A nanobody against a CRM domain-containing protein

The target is a CRM domain-containing protein, with this sequence: MIQLSSKERAFLRKLAHNLEPIVRIGKDGIDENVLKSIAEVVKKRELIKVKILQNSSVEIDREMADEIARDTKSVFVDRIGKILIFFKPKTTKDAKITPEFNEFRKSRKNKR

The starting nanobody, numbered sequentially along its chain: EVQLVESGGGLVQAGGSLRLSCVASGIIKKDDVMAWYRQPPGNERDWVATIIRDVTQYADSVKGRFTVSRDNAKNTLYLQMNSLEPEDTATYYCWDDERKIWGQGTLVTVSS

The two are predicted to dock like this:
């Protein structure tokens, strides 16, 4: 599991800006279907938004968001209001987000 | 240029059932994210259900009553709607999240 710097989180937040939420958390909270949905879609899409619906009873702090990430083999990027952002690096050549992230990370490590 | 065509809408009494179909003009892969949305008269388009491979999610208002499924051999997404209520009255839209395309919609009217 990779760790993200604050600048890496900001970079991923910027890339996520125009994404629509794909997975939703309703009144049943974070159940098996939510976790399975996150795991499936983040594997394919690399960077996803999860929306906490207004009727959800779940209070999602940083610790819970990190737990969701662990259970879905992804990394928690940030929360913006009712939106959670998760990232999973993809190593196949059809990856779209991961190459940009790796280049950003590489350029940060090569700064003088 | 894939197109989505919904069908199966109509007038139904409360407590009744309908099955909506969404036929794609191109190949739908098993890992394509597909969804149903609905737009009640004079309101915003609301999320109803999502299918990701074999994993499904439902809006709380339809959970237990609606079932999303797909037949990849027929390039068709289905929405089985049972125990319909007047609040289910809406135009139902099929959404292909891979291609970012909407169907034309099919009107469902549930009378009391």
């Amino acid at each position: 599991m990779i760790q993200l710097s604050s600048k890496e989180r900001a970079f991923l937040r910027k890339l996520a800006h125009n994404l629509e939420p794909i997975v939703r958390i309703g009144k049943d909270g974070i159940d098996e279907n939510v976790l399975k949905s996150i795991a499936e879609v983040v594997k394919k899409r690399e960077l996803i938004k999860v929306k906490i619906l207004q009727n959800s009873s779940v209070e999602i702090d940083r610790e819970m968001a990190d737990e969701i990430a662990r259970d879905t083999k992804s990394v928690f990027v940030d929360r913006i209001g009712k939106i959670l952002i998760f990232f999973k690096p993809k190593t196949t050549k059809d990856a779209k987000i991961t190459p940009e992230f790796n280049e950003f990370r590489k350029s940060r490590k090569n700064k003088r | 240029e894939v197109q989505l065509v919904e069908s199966g809408g109509g007038l139904v009494q409360a407590g009744g059932s309908l099955r909506l179909s969404c036929v794609a003009s191109g190949i739908i892969k098993k890992d394509d994210v597909m969804a149903w949305y609905r737009q009640p008269p004079g309101n915003e388009r609301d999320w109803v259900a999502t299918i990701i491979r074999d994993v499904t999610q439902y809006a709380d208002s339809v959970k237990g009553r609606f079932t999303v499924s797909r037949d990849n051999a027929k390039n068709t997404l289905y929405l089985q709607m049972n125990s319909l209520e007047p609040e289910d009255t809406a135009t139902y839209y099929c959404w292909d999240d891979e291609r970012k395309i909407w169907g034309q919609g099919t009107l469902v009217t549930v009378s009391s």

Every structure and every effect on binding described here is a computed prediction, not a measurement.

1. The first round makes R53N+V55A in the binder's CDR2. Arg53 forms a salt bridge with target Glu40, and Val55 rests against Lys36 and Ser37 on the same target helix. The pair ranks better and becomes the template, the design on which further mutations are made. Asn53 hydrogen-bonds to Glu40, Ala55 keeps both of valine's partners, and binder Ile52 now reaches Glu40. Smaller side chains may let CDR2 settle closer to the helix, though either mutation could be responsible.

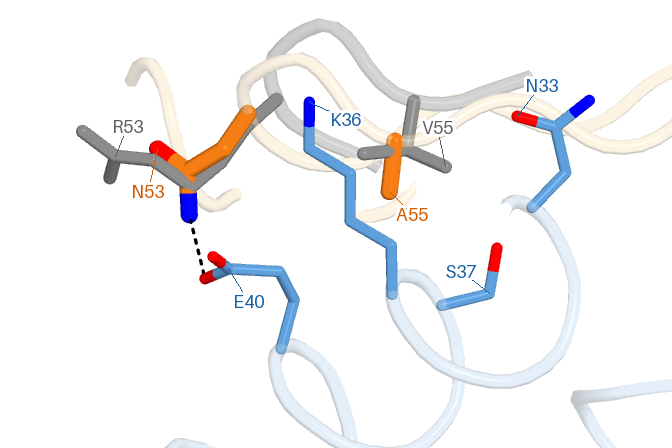
R53N+V55A beside target Lys36, Ser37 and Glu40, with old side chains in gray, new ones in orange and target residues in blue. The close-ups each come from a single predicted structure, whose polar contacts are dashed; the description keeps to bonds found in a majority of the models.

2. Q57L replaces a CDR2 glutamine that touches target Val23 and Ser37 and hydrogen-bonds to the backbone of target Arg24. Predicted affinity is essentially unchanged, so the template stays. Leucine cannot make that hydrogen bond, but it lies against target Val23, Asn33, Val34 and Ser37. The wider packing probably offsets the lost bond.

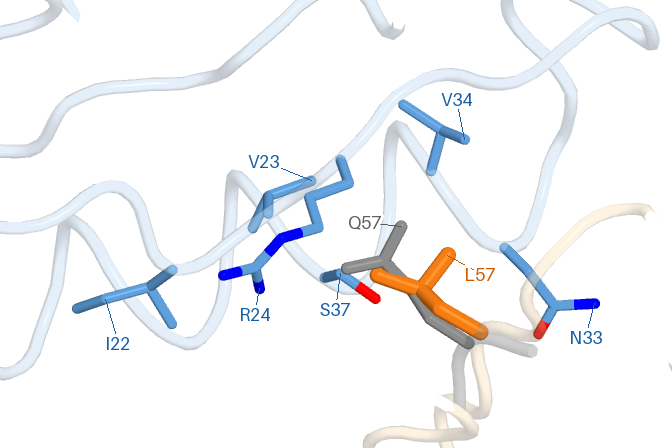
Q57L among target Val23, Arg24, Asn33, Val34 and Ser37.

3. In CDR3, D97E lengthens an aspartate that is salt-bridged to target Arg45. The variant scores below the template and is dropped. Glu97 keeps the bridge and also touches target Ile22, so the contacts do not explain the decline. A longer, more flexible side chain may simply cost more to hold in place.

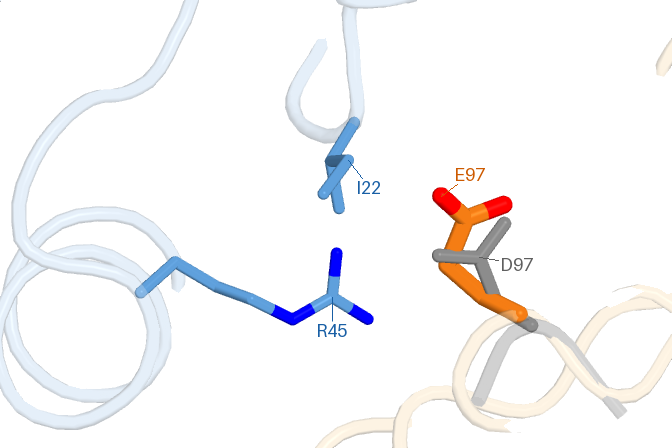
D97E with target Ile22 and Arg45.

4. T50E puts a negative charge on a CDR2 position that only grazes Arg24, on a target strand. The design ranks level with the template, which is retained. Glu50 does form a salt bridge with Arg24. Charged groups must give up water to pair, and that cost may cancel the benefit here.

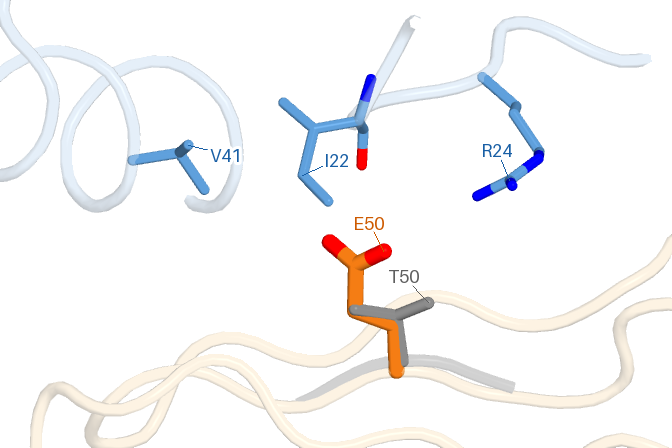
T50E near target Ile22, Arg24 and Val41.

5. D31E+V33H changes two CDR1 residues. Binder Asp31 holds target Lys44 through a salt bridge, a backbone hydrogen bond and close packing, while Val33 touches target Ile22. Predicted affinity falls sharply, and the pair is discarded. The complex can no longer be modelled with confidence, so no new contacts can be read. A bulky, polar histidine may fit poorly beside Ile22, or the longer acid may upset the hold on Lys44.

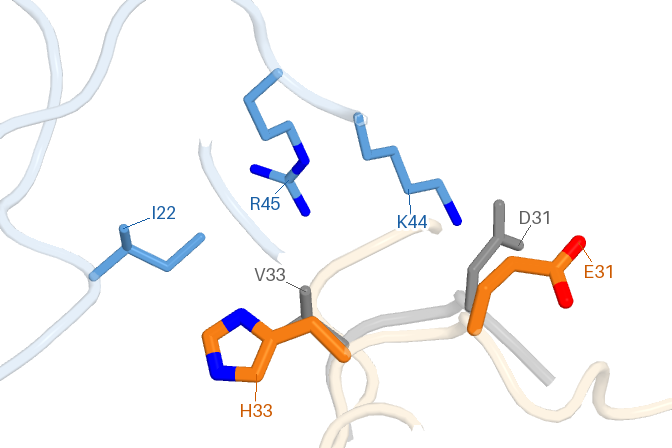
D31E+V33H with target Ile22, Lys44 and Arg45.

6. D31L+I52L swaps binder Asp31, the partner of target Lys44, and CDR2's Ile52, which lies against target Glu40 and Val41. This design ranks far worse and is set aside. Leu31 finds no stable partner, Leu52 trades Glu40 for target Ile22, and binder Asn53 and Ala55 lose their packing against the helix. Fresh contacts, such as binder Trp95 with target Glu20, suggest that the whole nanobody has shifted, perhaps because it has lost an anchor at Lys44.

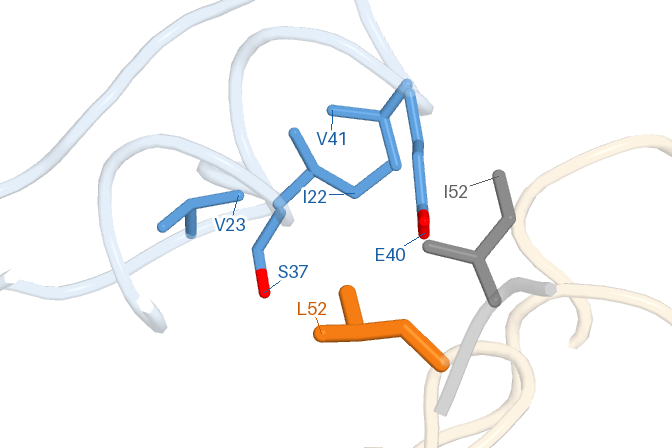
I52L with target Ile22, Glu40 and Val41.

7. D31L+E98L replaces two binder acids: Asp31, paired with target Lys44, and CDR3's Glu98, which bridges both Lys44 and Arg45. The pair is predicted to impair binding severely, and the template stands. Leu31 again has no lasting contact, and Leu98 just brushes Arg45. Binder Asp32 picks up a salt bridge to Arg45, apparently too little to compensate. This positive end of the helix seems to need negative partners, which leucine cannot supply.

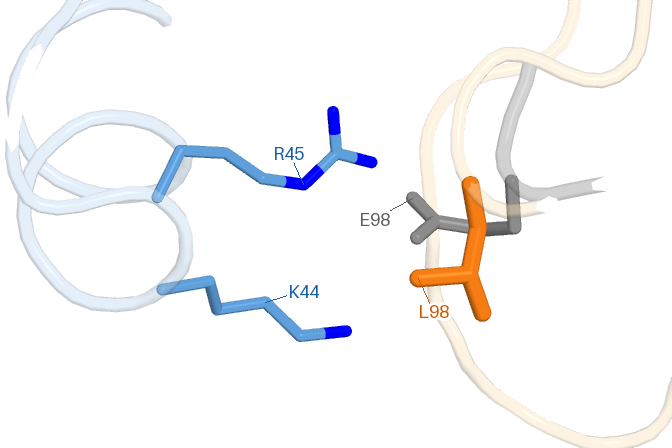
E98L facing target Lys44 and Arg45.

8. A55Y+E98Y installs tyrosines at binder Ala55, which touches target Lys36 and Ser37, and at Glu98, the partner of target Lys44 and Arg45. The result scores far below the template and is not kept. Tyr55 meets Lys36 and Glu40, while Tyr98 hardly reaches Arg45. Binder Ile52 and Asn53 lose their packing with Glu40, and binder Asp31 loses its backbone bond to Lys44. Crowding in CDR2 and the missing CDR3 charge could both contribute.

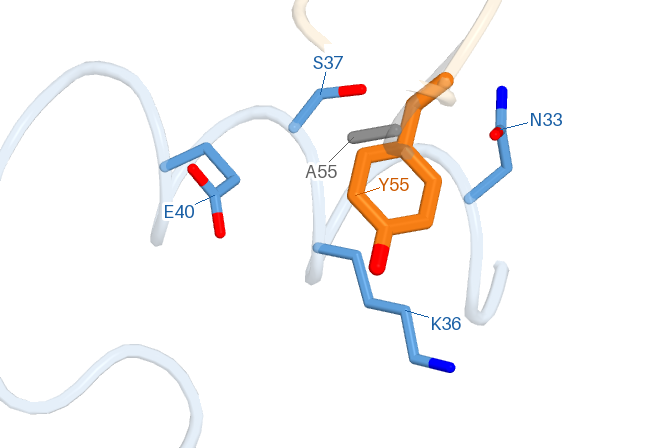
A55Y alongside target Asn33, Lys36, Ser37 and Glu40.

9. A55E changes only the alanine beside target Lys36 and Ser37. Predicted affinity falls steeply, so alanine stays. Glu55 touches target Asn33 and Lys36 but makes no salt bridge with the lysine. Binder Ile52 loses Glu40, and Gln57 loses Ser37. The long side chain probably pushes CDR2 off its seat, and it also brings a negative charge toward target Glu40.

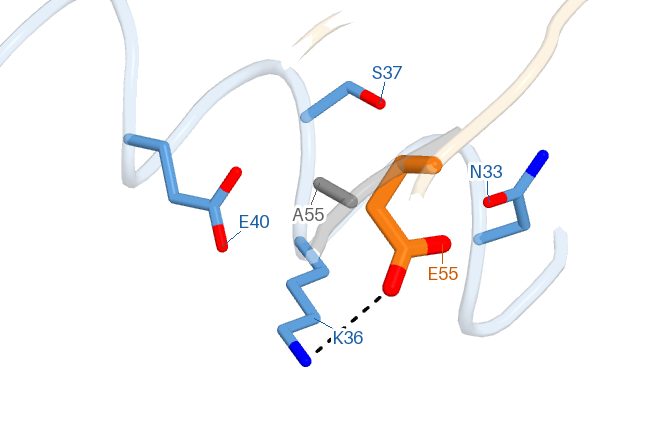
A55E with target Asn33, Lys36, Ser37 and Glu40.

10. N53D+A55V alters binder Asn53, hydrogen-bonded to target Glu40, and restores valine where Ala55 meets target Lys36 and Ser37. The variant is predicted to bind much worse and is dropped. Val55 keeps the same neighbors, but Asp53 loses the hydrogen bond and sets its negative charge next to Glu40. Repulsion is a likely cause, with valine's bulk possibly adding to it.

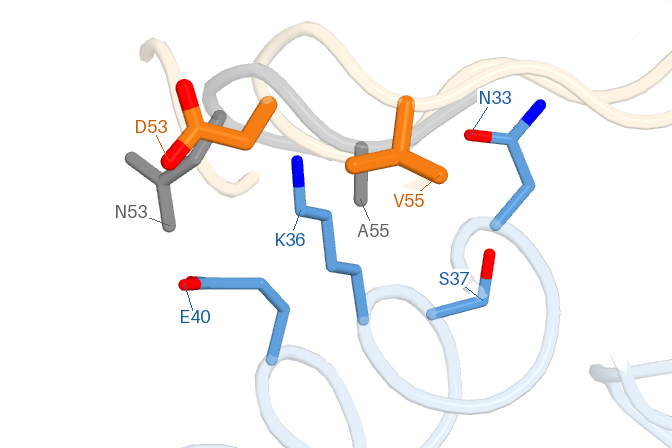
N53D+A55V next to target Lys36, Ser37 and Glu40.

11. Q57D shortens and charges the binder glutamine that contacts target Val23, Ser37 and the Arg24 backbone. It ranks worse, leaving the template as it is. Asp57 only skims its surroundings, and binder Ala55 loses Ser37. Aspartate offers neither glutamine's hydrogen-bond donor nor leucine's nonpolar surface, and its charge is probably unwelcome near target Val23 and Val34.

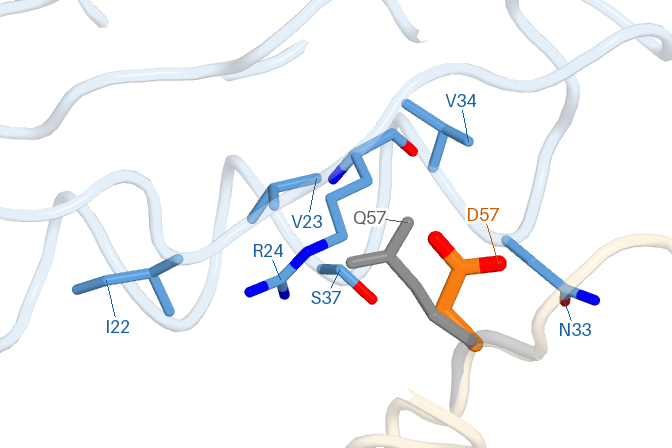
Q57D among target Val23, Arg24, Asn33, Val34 and Ser37.

12. K30R+Q57N combines a change at CDR1's Lys30, which has no regular target contact, with one at Gln57, which touches target Val23 and Ser37 and bonds to the Arg24 backbone. Predicted affinity rises, and this becomes the template. Arg30 also stays clear of the target. Asn57 keeps the Arg24 bond, and binder Thr56 gains a backbone hydrogen bond to Ser37. The shorter amide may draw CDR2 closer, although the two mutations are not tested separately.

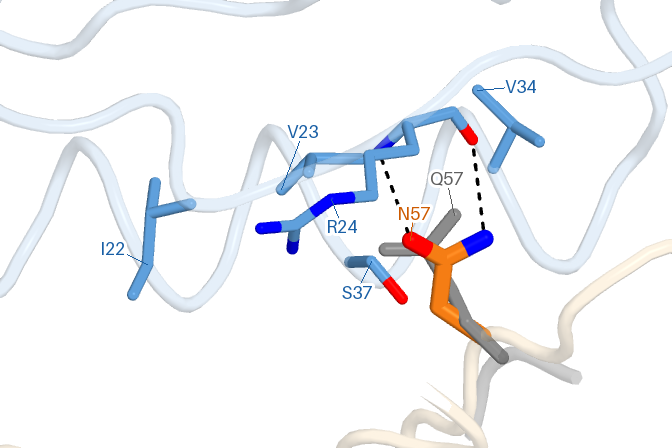
Q57N with target Val23, Arg24, Val34 and Ser37.

13. N53R+D97E changes binder Asn53, the hydrogen-bond partner of target Glu40, and Asp97, which now touches target Ile22 as well as bridging Arg45. The pair scores below the template and is not carried forward. Arg53 leans on Glu40 without a hydrogen bond, and Glu97 keeps aspartate's contacts. Since D97E alone is unfavorable in round 3, this says little about arginine.

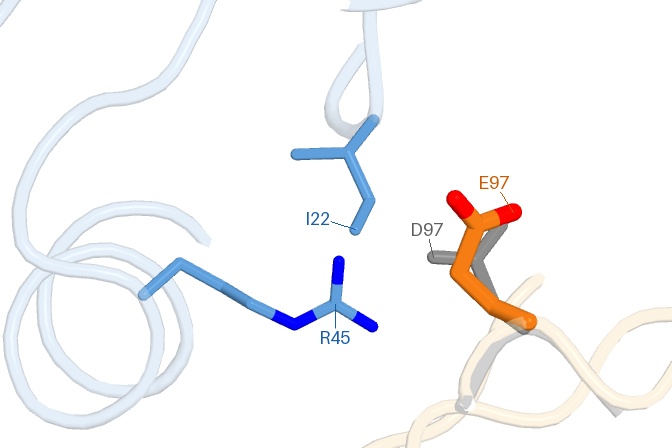
D97E between target Ile22 and Arg45.

14. V33I adds one carbon to the CDR1 valine that touches target Ile22. The mutation is predicted to improve binding and joins the template. Ile33 reaches target Val41 and Arg45 as well as Ile22, probably filling a largely nonpolar gap between loop and helix. Binder Asp97 gives up Ile22 but gains a backbone hydrogen bond to Arg45. Binder Lys29 also comes near target Lys44, a meeting of like charges that seems to be tolerated.

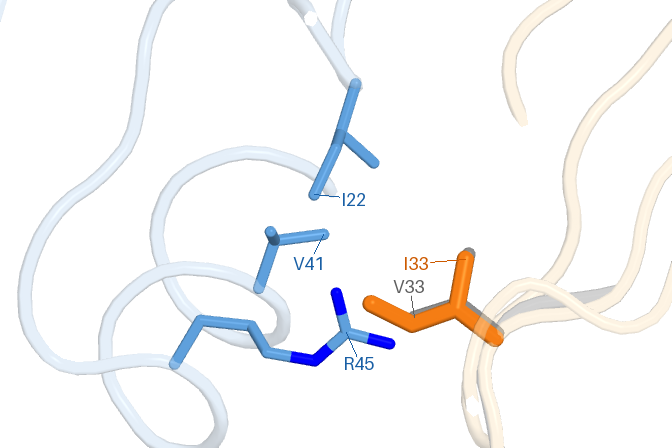
V33I with target Ile22, Val41 and Arg45.

15. I33N+E98D replaces the binder isoleucine lying against target Ile22, Val41 and Arg45, and shortens the glutamate that bridges target Lys44 and Arg45. The design ranks far worse, and the template is kept. Asp98 preserves both bridges, but binder Asn33 touches only Ile22, and binder Asp31 loses its salt bridge and packing with Lys44. That points toward the loss of nonpolar bulk at position 33, without clearing E98D.

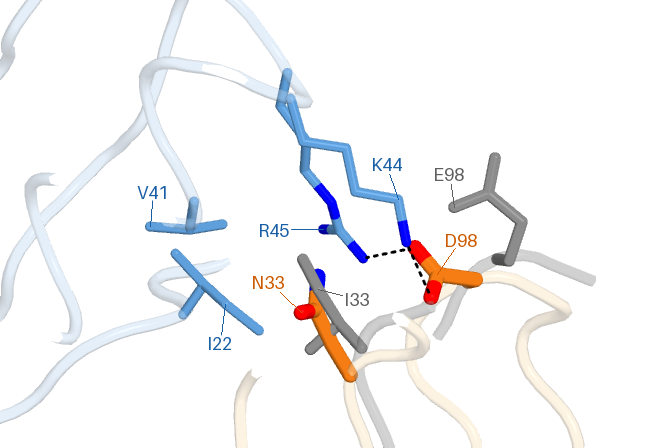
I33N+E98D with target Ile22, Val41, Lys44 and Arg45.

16. D31F+N53R changes binder Asp31, which grips target Lys44, and Asn53, which hydrogen-bonds to target Glu40. Predicted affinity falls, so neither mutation is adopted. Phe31 retains only the backbone bond to Lys44. Arg53 forms a salt bridge with Glu40, while binder Ala55 loses a contact it has acquired with that residue. The new bridge apparently does not repay what is lost, though the blame cannot be divided.

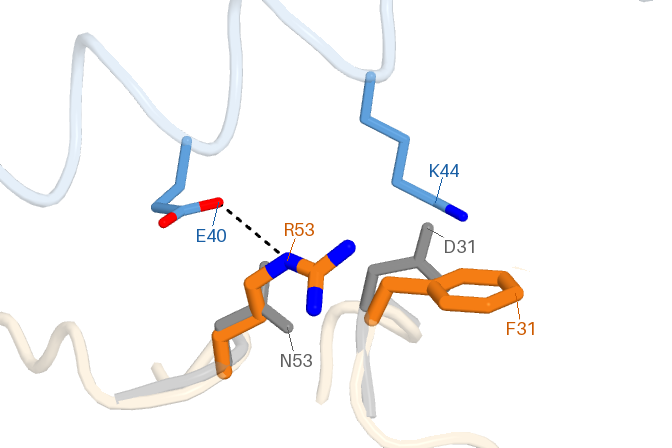
D31F+N53R with target Glu40 and Lys44.

17. A55V on its own enlarges the binder alanine that now touches target Lys36, Ser37 and Glu40. It scores below the template, and alanine remains. Val55 keeps Lys36 and Ser37 but not Glu40. Binder Asn53 loses its packing with Glu40, and Thr56 loses its backbone bond to Ser37. Two extra methyl groups seem enough to hold CDR2 away from the helix, which suggests that V55A contributes to the gain in round 1.

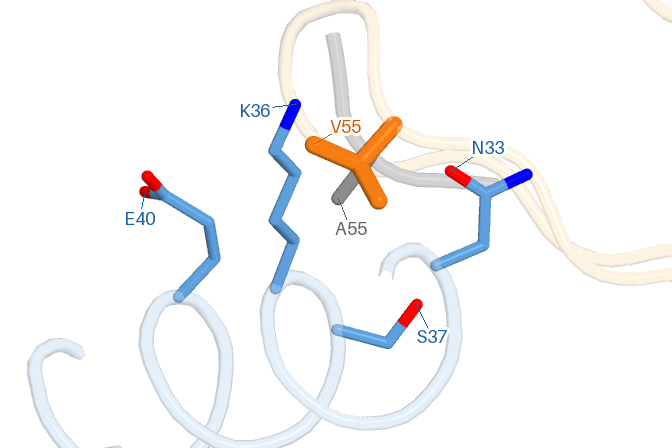
A55V against target Lys36, Ser37 and Glu40.

18. I52Q+T56E makes two CDR2 positions more polar. Ile52 sits against target Glu40 and Val41, and Thr56 has the backbone bond to target Ser37. The variant is predicted to bind far worse and is discarded. Gln52 keeps both neighbors and even hydrogen-bonds to their backbone, but Glu56 makes only glancing contact with target Asn33 and Ser37, and binder Asn53 loses its packing with Glu40. Covering Val41 with a polar group may be costly, as may losing the Ser37 bond.

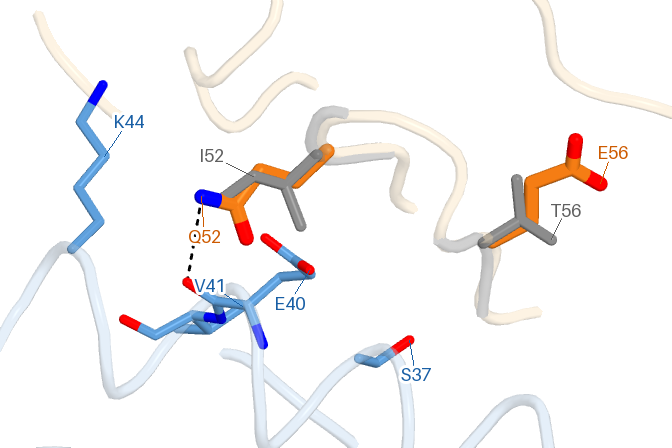
I52Q+T56E with target Ser37, Glu40, Val41 and Lys44.

19. D32E+I33K alters CDR1's Asp32, salt-bridged to target Lys44, and Ile33, which contacts target Ile22, Val41 and Arg45. It ranks far worse, and the template is unchanged. No reliable bound structure emerges, so any explanation is tentative. Lysine would put a positive charge in a largely nonpolar spot beside Arg45, and the longer acid might also disturb the pairing with Lys44.

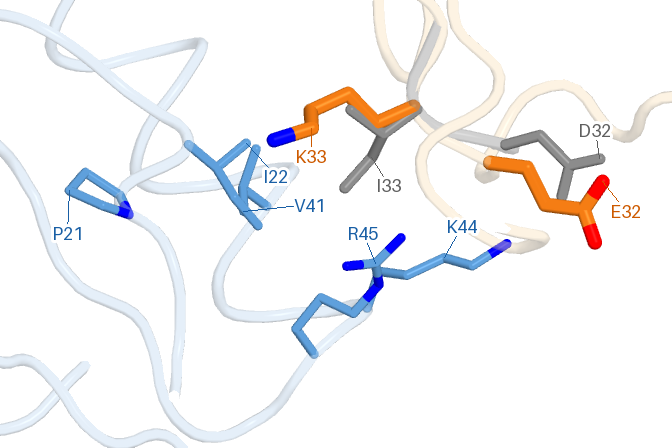
D32E+I33K overlaid on the template's pose, with target Ile22, Val41, Lys44 and Arg45.

The best design overall is the template from round 14, carrying K30R+V33I+R53N+V55A+Q57N. It ranks far better than the starting nanobody, and its interface is modelled with confidence.

Its sequence is: EVQLVESGGGLVQAGGSLRLSCVASGIIKRDDIMAWYRQPPGNERDWVATIINDATNYADSVKGRFTVSRDNAKNTLYLQMNSLEPEDTATYYCWDDERKIWGQGTLVTVSS

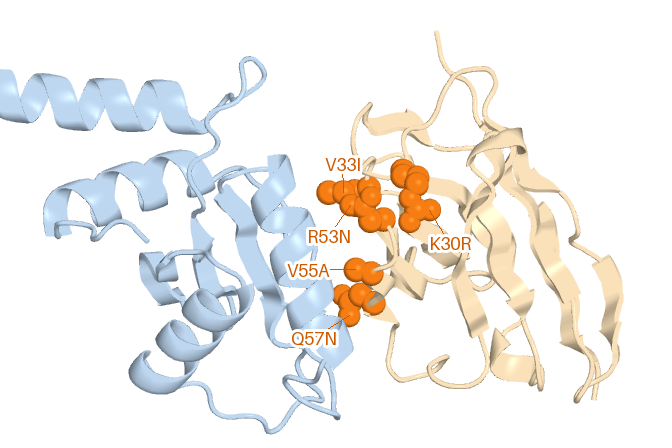
The whole final complex, with the target in pale blue, the binder in pale orange and the side chains that differ from the start as orange spheres.

Against this target, the predictions favor a binder that meets Lys44 and Arg45 with acids. Binder Asp31, Asp32, Asp97 and Glu98 do this job. Every design that alters one of them ranks worse, although only D97E is tested alone. Next to them, binder position 33 is best served by isoleucine, which spans target Ile22, Val41 and Arg45, while Ile52 also covers Val41. Polar or charged replacements at these two positions appear only in paired mutations, all of which fare badly.

Along target Lys36, Ser37 and Glu40, the predictions favor a compact CDR2: alanine at 55, a neutral hydrogen-bonding asparagine at 53, and Thr56 close enough for its backbone to bond to Ser37. Position 57 takes an amide that bonds to the target's Arg24 backbone, and leucine does about as well as glutamine there. In the framework, binder Trp47 rests on target Arg24, Asp60 bonds to target Lys27 and Asn55, and Lys63 pairs with target Asp28 and Asp31, though none of these is put to the test.

The changes to avoid are extra bulk at binder position 55, acids at 55 or 57 and probably at 53, and loss of negative charge opposite target Lys44 and Arg45. An added salt bridge, like that from binder position 50 to target Arg24, need not raise predicted affinity at all.